# Antibody Fv mutants against a bacterial YprB ribonuclease H-like domain-containing protein

Target sequence: MYHIHMTVLSELKFDGFAERCYEVSSDIWTSKVFLDIETLSLVGTPLTVIGLLQGGEKPKATQLFLLKEEGERELLLRFLELTKDAEVVTYNGANFDIPFINQRLLHHGLGQFVPRAHVDLYLTAKRKFQGKLPSLKQSYLEKHLLGIGRSDDVPSRFVPQYYQEFLLGGDWDSLEKVLRHNYYDITGLANLYLYVEQSLF

Starting Fv, numbered sequentially along each chain: VH: EVQLVESGGGLVQPGGSLRLSCAASGFTFSNYAMHWVRQAPGKGLEWVASIYEFFDEISYADSVKGRFTISADTSKNTAYLQMNSLRAEDTAVYYCARDLTASKYPTFAMGYWGQGTLVTVSS VL: DIQMTQSPSSLSASVGDRVTITCRASQSIILGLAWYQQKPGKAPKLLIYSATRLQSGVPSRFSGSRSGTDFTLTISSLQPEDFATYYCQQVSWDDDGATFGQGTKVEIK

Backbone model:
């Protein structure tokens, strides 16, 4: 079982958004892209973070995060560039992440995000475990299937509030908590995918 | 415009069952987590259970796990609390509440409340 | 597991007084605390969310603040309609869930 670690290589700030790139410590045998987003609301607000983990022999991870509302259009253009021809893996992204991204693309008059293929691990978990486990949350599955805890992560329910503390008060430490949560979501997603593809269920 | 109306309370013997309903209006039901909070006579507030239909997420207080079941019918804009194996300490006014925001993560800040329905568990 | 200790359990005050109610968390939480007002026979009413943010329609004499693990509700000038029981509430750290403080009854002196 892999414990994927990522170390910050660079952070580039643009007008209204930033891109943080990571070195990934281990090979990831699939070339699929693990995708997770953070938002303030289900509708009517910009997305706040997009996390991408590109698997392969030289895996790469990128976080795109919004610094001010006006930066979302350029953030989304960068997202489309990074995910061109990608096969993506999500957790509940068929219901949330992909429709949300496409709603924001439409809002800005951009094209659609249509991945080459999409694996939604929530649907896999639902098929295998609905009615058998007390929770189908990603973090619950990470702990109970893989033995992986998130000791330095914040509870997910605080993520929108931390982003708002950054946005309203310039609290960069709060933004770091949002980015760390997304970090754990994309690494955990990759770990769950690798576990499932090895047919260990 | 947001309205929450609880119903289904009443007198029941220990070991019995009741089903509470929370009829909601004035918002897109599936986009908000719904909460049940109870208050025993003369006592403080105790969270009981929550359901977030958009993400199929349910949670329970330890005091009710295995005995209570929260559910919802989005087509009727109604949340339910099925209470089984009732005990005297379950006697309370049961409130239904809506989460403050339509967010990927429920805040558990309860912005809107119903009037409550009384459940009495007594011989 | 985060435990909340609310103090005082009751207080007596006069109209015009500055009233302070404190909740202490057993662990650091940054923004998850809410404050509620409840009058006899009525449902609770949300006053403050995210420790410091005033809910729409709540008078500006109510404010919330935080210092470390201490969260404070302040009523800057108590009004006759403010005599009620006040509850703090935070979400569980370990699970999705909520924990309320035991309440503070504010009575007329």
């Amino acid at each position: 079982m892999y414990h994927i670690h990522m170390t910050v290589l660079s952070e580039l700030k643009f007008d209204g958004f930033a891109e943080r790139c990571y070195e990934v410590s281990s090979d990831i045998w699939t070339s699929k892209v693990f995708l997770d987003i953070e938002t303030l609301s289900l509708v009517g607000t910009p997305l706040t973070v997009i996390g991408l983990l590109q698997g392969g022999e030289k895996p790469k991870a990128t976080q795109l995060f919004l610094l001010k509302e006006e930066g979302e259009r350029e953030l989304l253009l960068r997202f489309l560039e990074l995910t061109k021809d990608a096969e993506v893996v999500t957790y509940n992204g068929a219901n949330f992440d992909i429709p949300f991204i496409n709603q924001r693309l439409l809002h800005h008059g951009l094209g659609q995000f249509v991945p080459r293929a999409h694996v939604d691990l929530y649907l896999t978990a639902k098929r295998k475990f609905q009615g058998k486990l007390p929770s189908l949350k990603q973090s619950y599955l990470e702990k109970h299937l893989l033995g992986i805890g998130r000791s330095d992560d914040v509870p997910s329910r605080f993520v929108p509030q931390y982003y708002q503390e950054f946005l309203l008060g310039g609290d960069w430490d709060s933004l770091e908590k949002v980015l760390r949560h997304n970090y754990y979501d994309i690494t955990g997603l990759a770990n769950l995918y690798l576990y499932v593809e090895q047919s260990l269920f | 415009e947001v309205q929450l109306v609880e119903s289904g309370g009443g007198l029941v013997q220990p070991g019995g069952s009741l089903r509470l309903s929370c009829a909601a209006s004035g918002f897109t039901f599936s986009n908000y987590a719904m909460h049940w909070v109870r208050q025993a006579p003369g006592k403080g507030l105790e969270w009981v259970a929550s359901i977030y239909e958009f993400f199929d997420e349910i949670s329970y207080a330890d005091s009710v796990k295995g005995r209570f079941t929260i559910s919802a019918d989005t087509s009727k804009n109604t949340a339910y609390l099925q209470m089984n194996s009732l005990r005297a300490e379950d006697t309370a006014v049961y409130y239904c509440a809506r989460d403050l925001t339509a967010s990927k993560y429920p805040t558990f800040a309860m912005g809107y409340w119903g009037q409550g329905t009384l459940v009495t568990v007594s011989s | 597991d985060i435990q909340m200790t609310q103090s005082p359990s009751s207080l007596s005050a006069s109209v015009g007084d500055r009233v302070t109610i404190t909740c202490r968390a057993s662990q650091s939480i940054i923004l998850g605390l809410a404050w509620y007002q409840q009058k006899p026979g009525k449902a609770p009413k949300l006053l403050i969310y995210s420790a410091t943010r005033l809910q729409s329609g709540v008078p500006s004499r109510f404010s919330g603040s935080r210092s470390g693990t201490d969260f404070t509700l302040t009523i800057s000038s108590l009004q006759p309609e403010d005599f009620a029981t006040y509850y703090c509430q935070q979400v569980s750290w370990d699970d999705d869930g909520a924990t309320f403080g035991q309440g503070t009854k504010v009575e007329i002196k």

All structures and outcomes here are predicted by a model, and real binding may differ.

## VL and the target surface from Arg157 to Glu165

The first mutant is VH Asp56Ser + VL Leu31Val + VL Val91Ile. In the starting design, the initial reference, VH Asp56 hydrogen-bonds to target Tyr122 and pairs with Lys126. VL Leu31 rests on target Tyr162, and VL Val91 on Arg157 and Phe158. The ranking is essentially unchanged, so the reference stays. VH Ser56 keeps only the hydrogen bond, VL Val31 shifts to target Phe158, and VL Ile91 retains its partners.

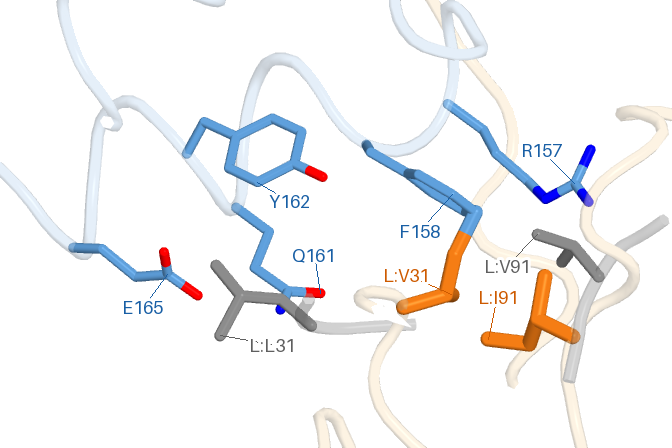
VL Leu31Val + VL Val91Ile near target Arg157, Phe158 and Tyr162, with old side chains gray, new ones orange and target residues blue. These views use one predicted model apiece and draw its polar contacts as dashes; the text follows the consensus of the predictions, so the two can differ.

VL Leu31Phe + VL Arg53Lys + VL Ser92Glu replaces the leucine on target Tyr162, an arginine bonded to Gln164 and a serine whose backbone binds Arg157. This mutant ranks higher and becomes the reference. VL Phe31 spans target Phe158, Gln161, Tyr162 and Glu165, VL Glu92 keeps the backbone bond, and VL Lys53 makes little contact. VH Asp56 loses its polar interactions. The ring's broader coverage is a plausible source of the gain, though it is not tested alone.

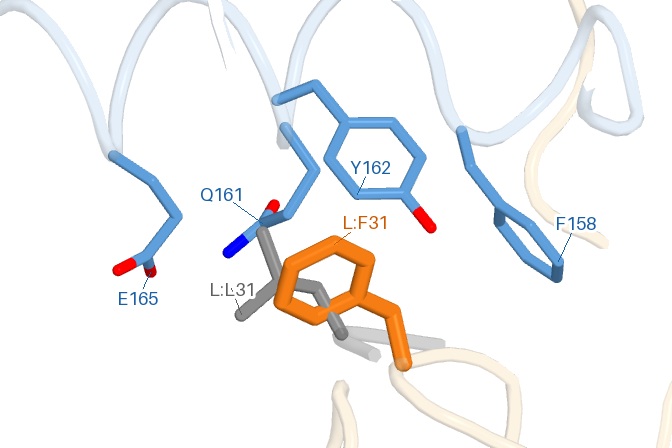
VL Leu31Phe with target Phe158, Gln161, Tyr162 and Glu165.

## CDR-H2 and the patch at target Leu42 and Phe96

VH Phe55 lies against target Leu42 and Phe96, while VH Asp56 now only grazes Tyr122 and Lys126. With VH Phe55Val + VH Asp56Leu, computed binding goes down sharply. The model cannot place the Fv reliably, perhaps because valine is too short to cover this hydrophobic patch.

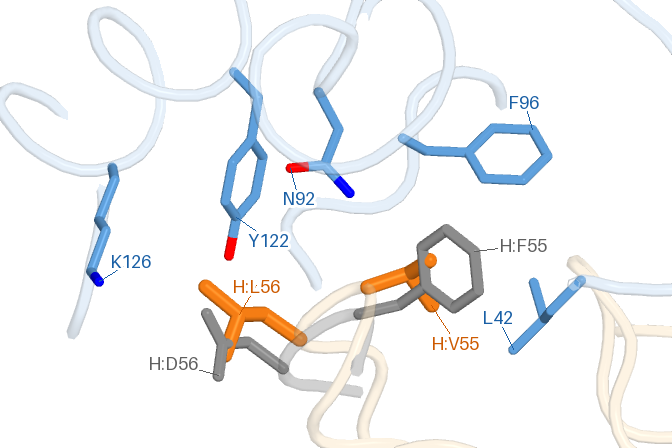
VH Phe55Val + VH Asp56Leu near target Leu42, Phe96, Tyr122 and Lys126.

VH Phe55Tyr + VL Phe31Arg alters the ring on target Leu42 and Phe96 together with the ring on Phe158 and Tyr162. The mutant ranks far lower and has no well-defined binding mode. Either the added hydroxyl or the new charge could be costly on these largely nonpolar surfaces.

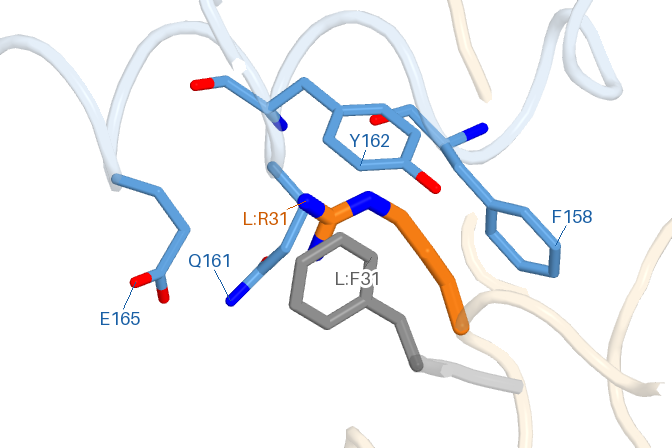
VL Phe31Arg overlaid on the reference pose, with target Phe158, Gln161, Tyr162 and Glu165.

Next comes VH Phe54Tyr + VH Ser103Lys. VH Phe54 contacts target Leu42, Asn95 and Phe96 and bonds to Asn95 through its backbone. VH Ser103 skims target Leu40, Ser41, Leu42 and Pro160. Computed binding drops steeply, leaving the orientation uncertain. Both replacements are larger, so crowding around target Leu42 is one possible cause.

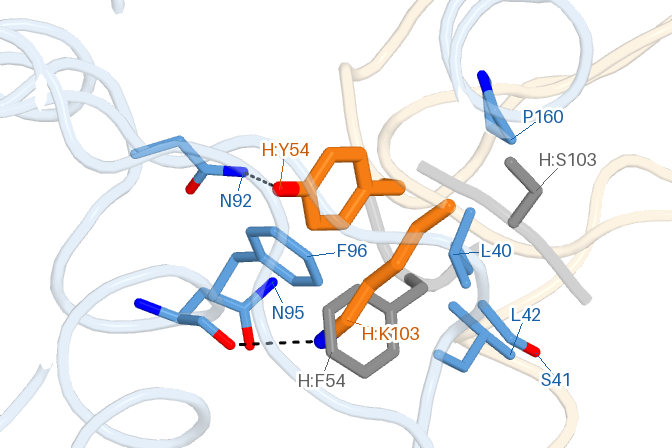
VH Phe54Tyr + VH Ser103Lys near target Ser41, Leu42, Asn95 and Phe96.

## CDR-H3 along target Ser41 and Leu42

In VH Ala102Ser + VH Phe108Gly + VL Trp93Tyr, the original alanine uses its backbone to bond with target Ser41 and Leu42. The phenylalanine brushes target Arg157, and the tryptophan sits on Pro155. This combination ranks much lower. The Fv shifts, VH Ser102 loses the backbone bonds, and neither VH Gly108 nor VL Tyr93 holds a contact. VH Asn31 and Phe54 leave target Leu42, and new contacts elsewhere do not compensate. Removing the VH 108 ring may deprive the loop of support.

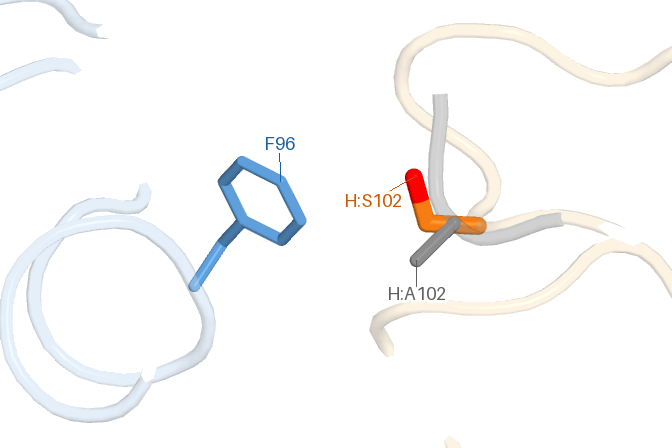
VH Ala102Ser near target Phe96, with the earlier binder overlaid on the new pose.

VH Ala102Ser + VH Ser103Gly pairs the same alanine mutation with a change to the serine skimming target Leu40 to Leu42 and Pro160. Computed binding goes up, making this the reference. VH Ser102 keeps the backbone bond to target Leu42, though not to Ser41. VH Gly103 stays near that loop, and VH Asp56 regains its salt bridge to target Lys126. Glycine may ease the local backbone geometry, but the contacts offer no clear explanation. Serine at VH 102 is evidently acceptable in this setting.

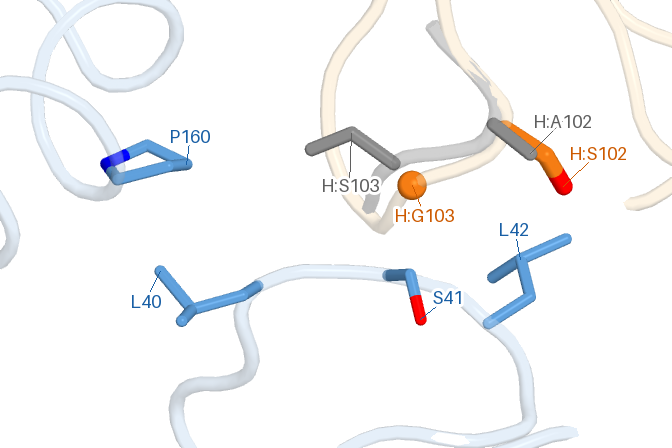
VH Ala102Ser + VH Ser103Gly with target Leu40, Ser41, Leu42 and Pro160.

## The aromatic contacts of VH and VL

VH Phe54Leu + VH Asp56Gly + VH Thr101Ser changes the ring on target Leu42, Asn95 and Phe96, the aspartate bonded to Tyr122 and Lys126, and a threonine without a stable contact. It ranks well below the reference. VH Leu54 still touches target Asn95 but loses Leu42 and Phe96, and its backbone bond moves to Asn92. VH Gly56 gives up the polar interactions, and VH Ser101 adds none. Leucine probably fills the patch less well than a flat ring.

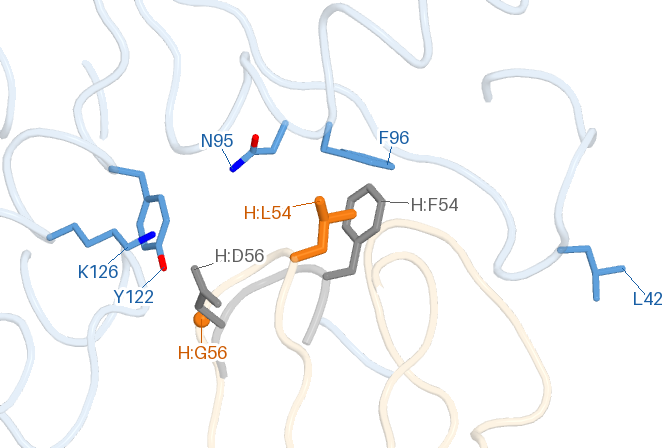
VH Phe54Leu + VH Asp56Gly near target Leu42, Asn95, Phe96, Tyr122 and Lys126.

VH Tyr105 hydrogen-bonds to target Glu38 and lies against Ser156, Arg157 and Pro160. VH Tyr52 and Thr107 lightly touch target Leu42 and Arg157, respectively. For VH Tyr52Arg + VH Tyr105Met + VH Thr107Asn, computed binding goes down heavily and no reliable complex emerges. Methionine supplies neither ring nor hydroxyl, although the other mutations may also contribute.

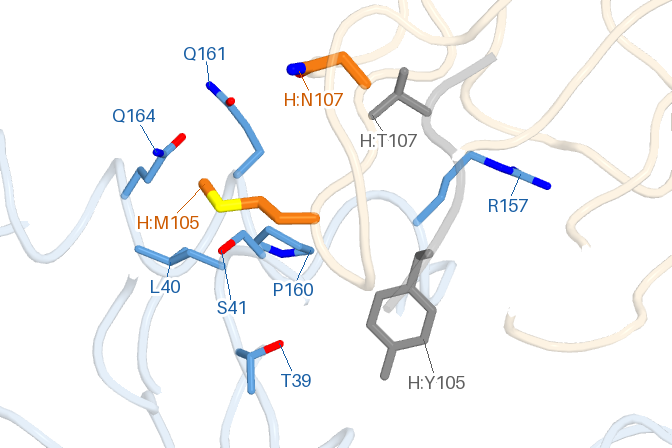
VH Tyr105Met + VH Thr107Asn overlaid on the reference pose, near target Ser41, Arg157 and Pro160.

VH Phe55Tyr + VH Tyr105Phe + VL Phe31Leu involves the rings contacting target Leu42 and Phe96, Glu38 and Pro160, and Phe158 and Tyr162, respectively. Despite the conservative chemistry, the mutant ranks far lower, with its placement unresolved. Phenylalanine at VH 105 cannot bond to target Glu38, but the hydroxyl added at VH 55 or the ring lost at VL 31 could matter as much.

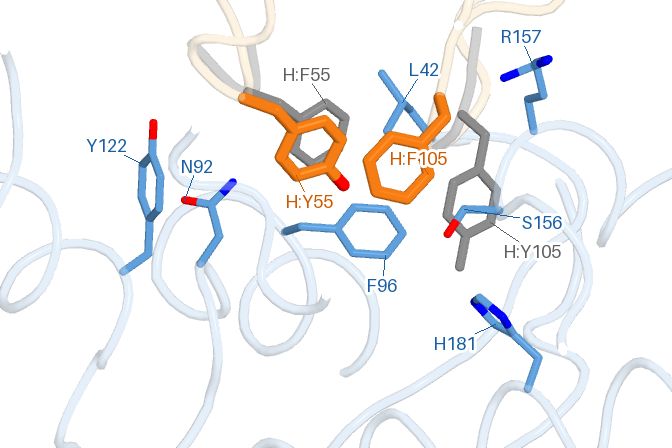
VH Tyr105Phe + VH Phe55Tyr near target Leu42, Phe96, Arg157 and His181.

VH Gly103Ser + VH Thr107Asn + VL Phe31Leu alters light contacts with the target Leu42 loop and Arg157, along with the ring spanning Phe158, Gln161, Tyr162 and Glu165. A large fall in computed binding follows. The VH contacts change little, whereas VL Leu31 reaches only target Phe158 and Tyr162. VL Asp95 loses its backbone bond to target Arg157, and VL Asp96 its salt bridges to Lys137 and Arg157. VL Lys53 gains contact with target Gln161, but the VL side seems looser overall.

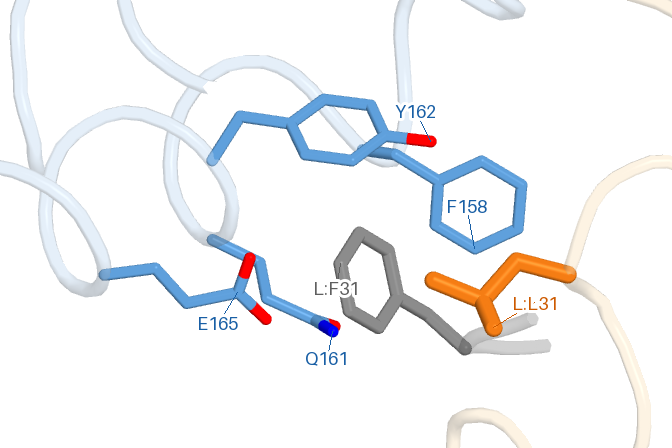
VL Phe31Leu with target Phe158, Gln161, Tyr162 and Glu165.

In VH Tyr52Arg + VH Tyr105Glu + VL Glu92Asp, the outgoing residues graze target Leu42, bond to Glu38 and make a backbone bond to Arg157, respectively. The mutant falls far down the ranking and yields no dependable structure. Glutamate at VH 105 would lose the ring's packing and could repel target Glu38. VH Tyr52Arg, also present in the methionine mutant, remains another suspect.

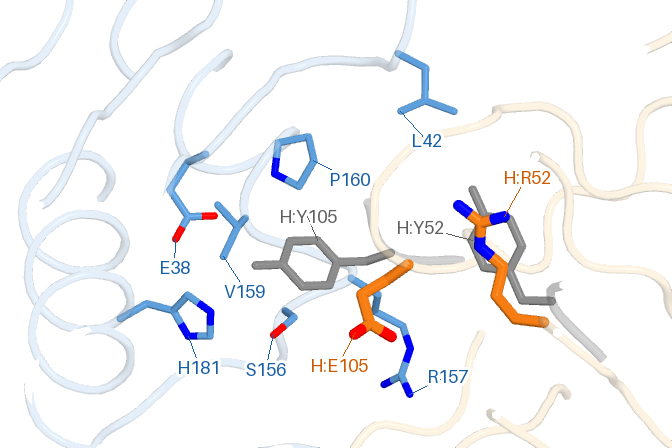
VH Tyr105Glu + VH Tyr52Arg near target Glu38, Leu42, Arg157 and Pro160.

VH Phe54Leu + VL Ser50Asn revisits the ring on target Leu42, Asn95 and Phe96 and changes a serine just reaching Gln161. Computed binding goes down substantially, even though VL Asn50 forms a hydrogen bond to target Gln161. VH Leu54 keeps target Leu42 but loses Asn95 and Phe96, again bonding to Asn92 instead. VL Phe31 also slips off target Glu165. Both VH Leu54 mutants lose target Phe96, suggesting that this aromatic contact matters.

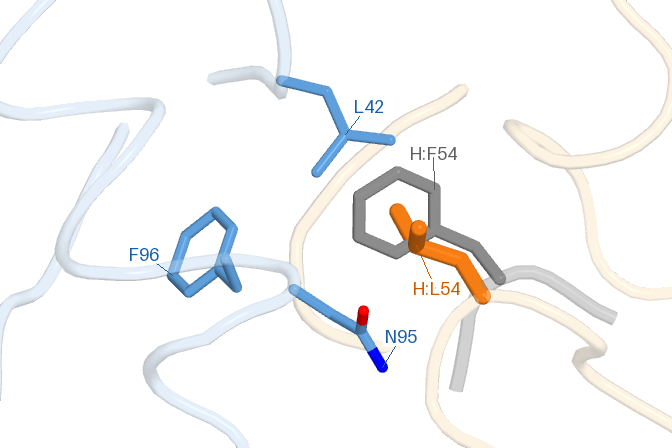
VH Phe54Leu with target Leu42, Asn95 and Phe96.

## The VH–VL junction near target Arg157 and Phe158

VH Asp56Val + VH Gly103Ser + VL Val91Tyr replaces the partner of target Tyr122 and Lys126, the glycine beside Leu42 and the valine on Arg157. It ranks level with the reference and is not carried forward. VH Val56 loses the polar bonds, while VH Ser103 again brushes target Pro160. VL Tyr91 contacts target Phe158 and bonds to Arg157 through its backbone, as does VL Asp94. VL Trp93 leaves target Pro155, and VL Asp96 releases Arg157. Gains and losses may cancel, and VH Gly103 appears dispensable here.

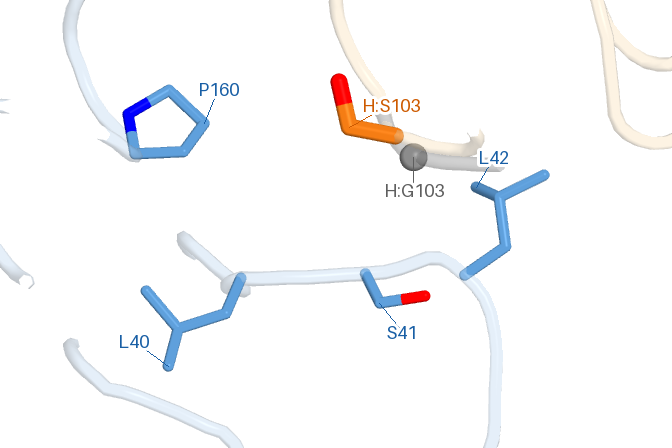
VH Gly103Ser with target Leu40, Ser41, Leu42 and Pro160.

VH Asp56Gly + VH Ala109Phe + VL Trp93Tyr changes that same aspartate, an alanine with no lasting contact, and the tryptophan on target Pro155 and Phe158. The mutant ranks higher and takes over as reference. The new residues make little contact: VH Gly56 grazes target Tyr122, VH Phe109 grazes Phe158, and VL Tyr93 has no consistent partner. Nearby, VH Phe108 settles against target Arg157 and VL Glu92 against Phe158. The backbone bond to target Arg157 passes from VL Glu92 to Val91, and VL Asp96 loses its salt bridge there. The benefit may come indirectly from repacked loops, with no single mutation shown to be responsible.

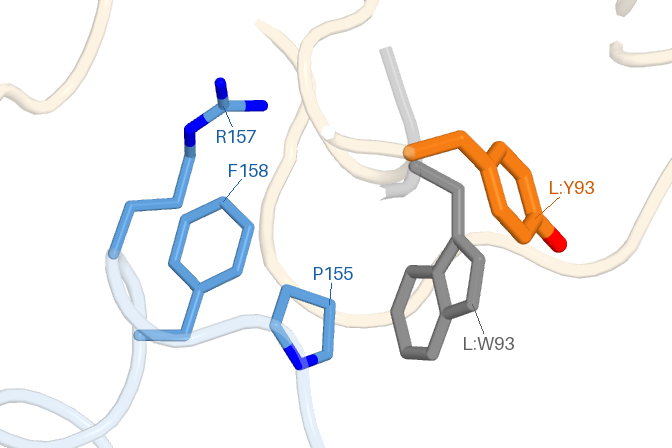
VL Trp93Tyr with target Pro155, Arg157 and Phe158.

VH Thr107Ser + VH Phe108Met + VL Gly32Arg alters a threonine brushing target Arg157, the ring now resting on it, and a glycine close to Phe158. Computed binding goes down markedly, and the model finds no convincing arrangement. A bulky cation at VL 32 could crowd the junction or repel target Arg157, while methionine may support it less well than a ring.

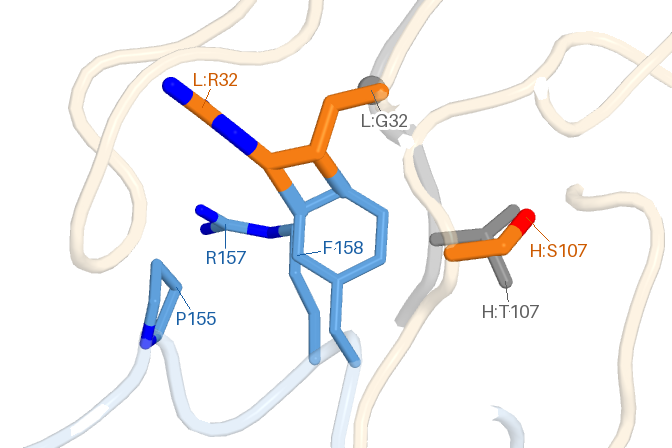
VL Gly32Arg + VH Thr107Ser near target Pro155, Arg157 and Phe158.

## The interface as a whole

The best design carries VH Asp56Gly + Ala102Ser + Ser103Gly + Ala109Phe and VL Leu31Phe + Arg53Lys + Ser92Glu + Trp93Tyr. It ranks far above the start, with a confidently predicted interface.

Final Fv: VH: EVQLVESGGGLVQPGGSLRLSCAASGFTFSNYAMHWVRQAPGKGLEWVASIYEFFGEISYADSVKGRFTISADTSKNTAYLQMNSLRAEDTAVYYCARDLTSGKYPTFFMGYWGQGTLVTVSS VL: DIQMTQSPSSLSASVGDRVTITCRASQSIIFGLAWYQQKPGKAPKLLIYSATKLQSGVPSRFSGSRSGTDFTLTISSLQPEDFATYYCQQVEYDDDGATFGQGTKVEIK

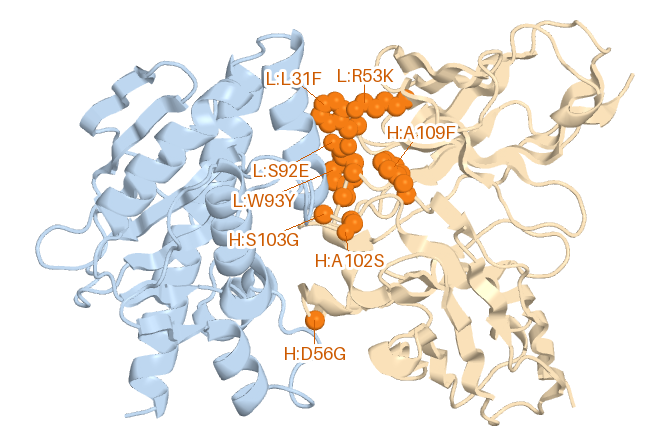
The final complex, with the target pale blue, the Fv pale orange and side chains that differ from the start as orange spheres.

The predictions favor phenylalanine at VH 54 and 55 over target Leu42 and Phe96, and at VL 31 across Phe158 to Glu165. They favor tyrosine at VH 105, whose ring meets target Arg157 and Pro160 while its hydroxyl can reach Glu38 and His181. VH Lys104 pairs with target Asp36 and Glu38, suggesting a need for positive charge, although it is never varied. Small residues suit VH 102 and 103, where the backbone follows target Leu42. Around target Arg157 and Phe158, the preferred arrangement combines VH Phe108 with close packing and a backbone bond from CDR-L3.

VH 56 tolerates several side chains, so its salt bridge appears optional. The changes to avoid are replacing the principal aromatic residues, even conservatively, and putting long cationic side chains at VH 52, VH 103, VL 31 or VL 32. Because every mutant combines mutations, these preferences remain inferences from the overall pattern.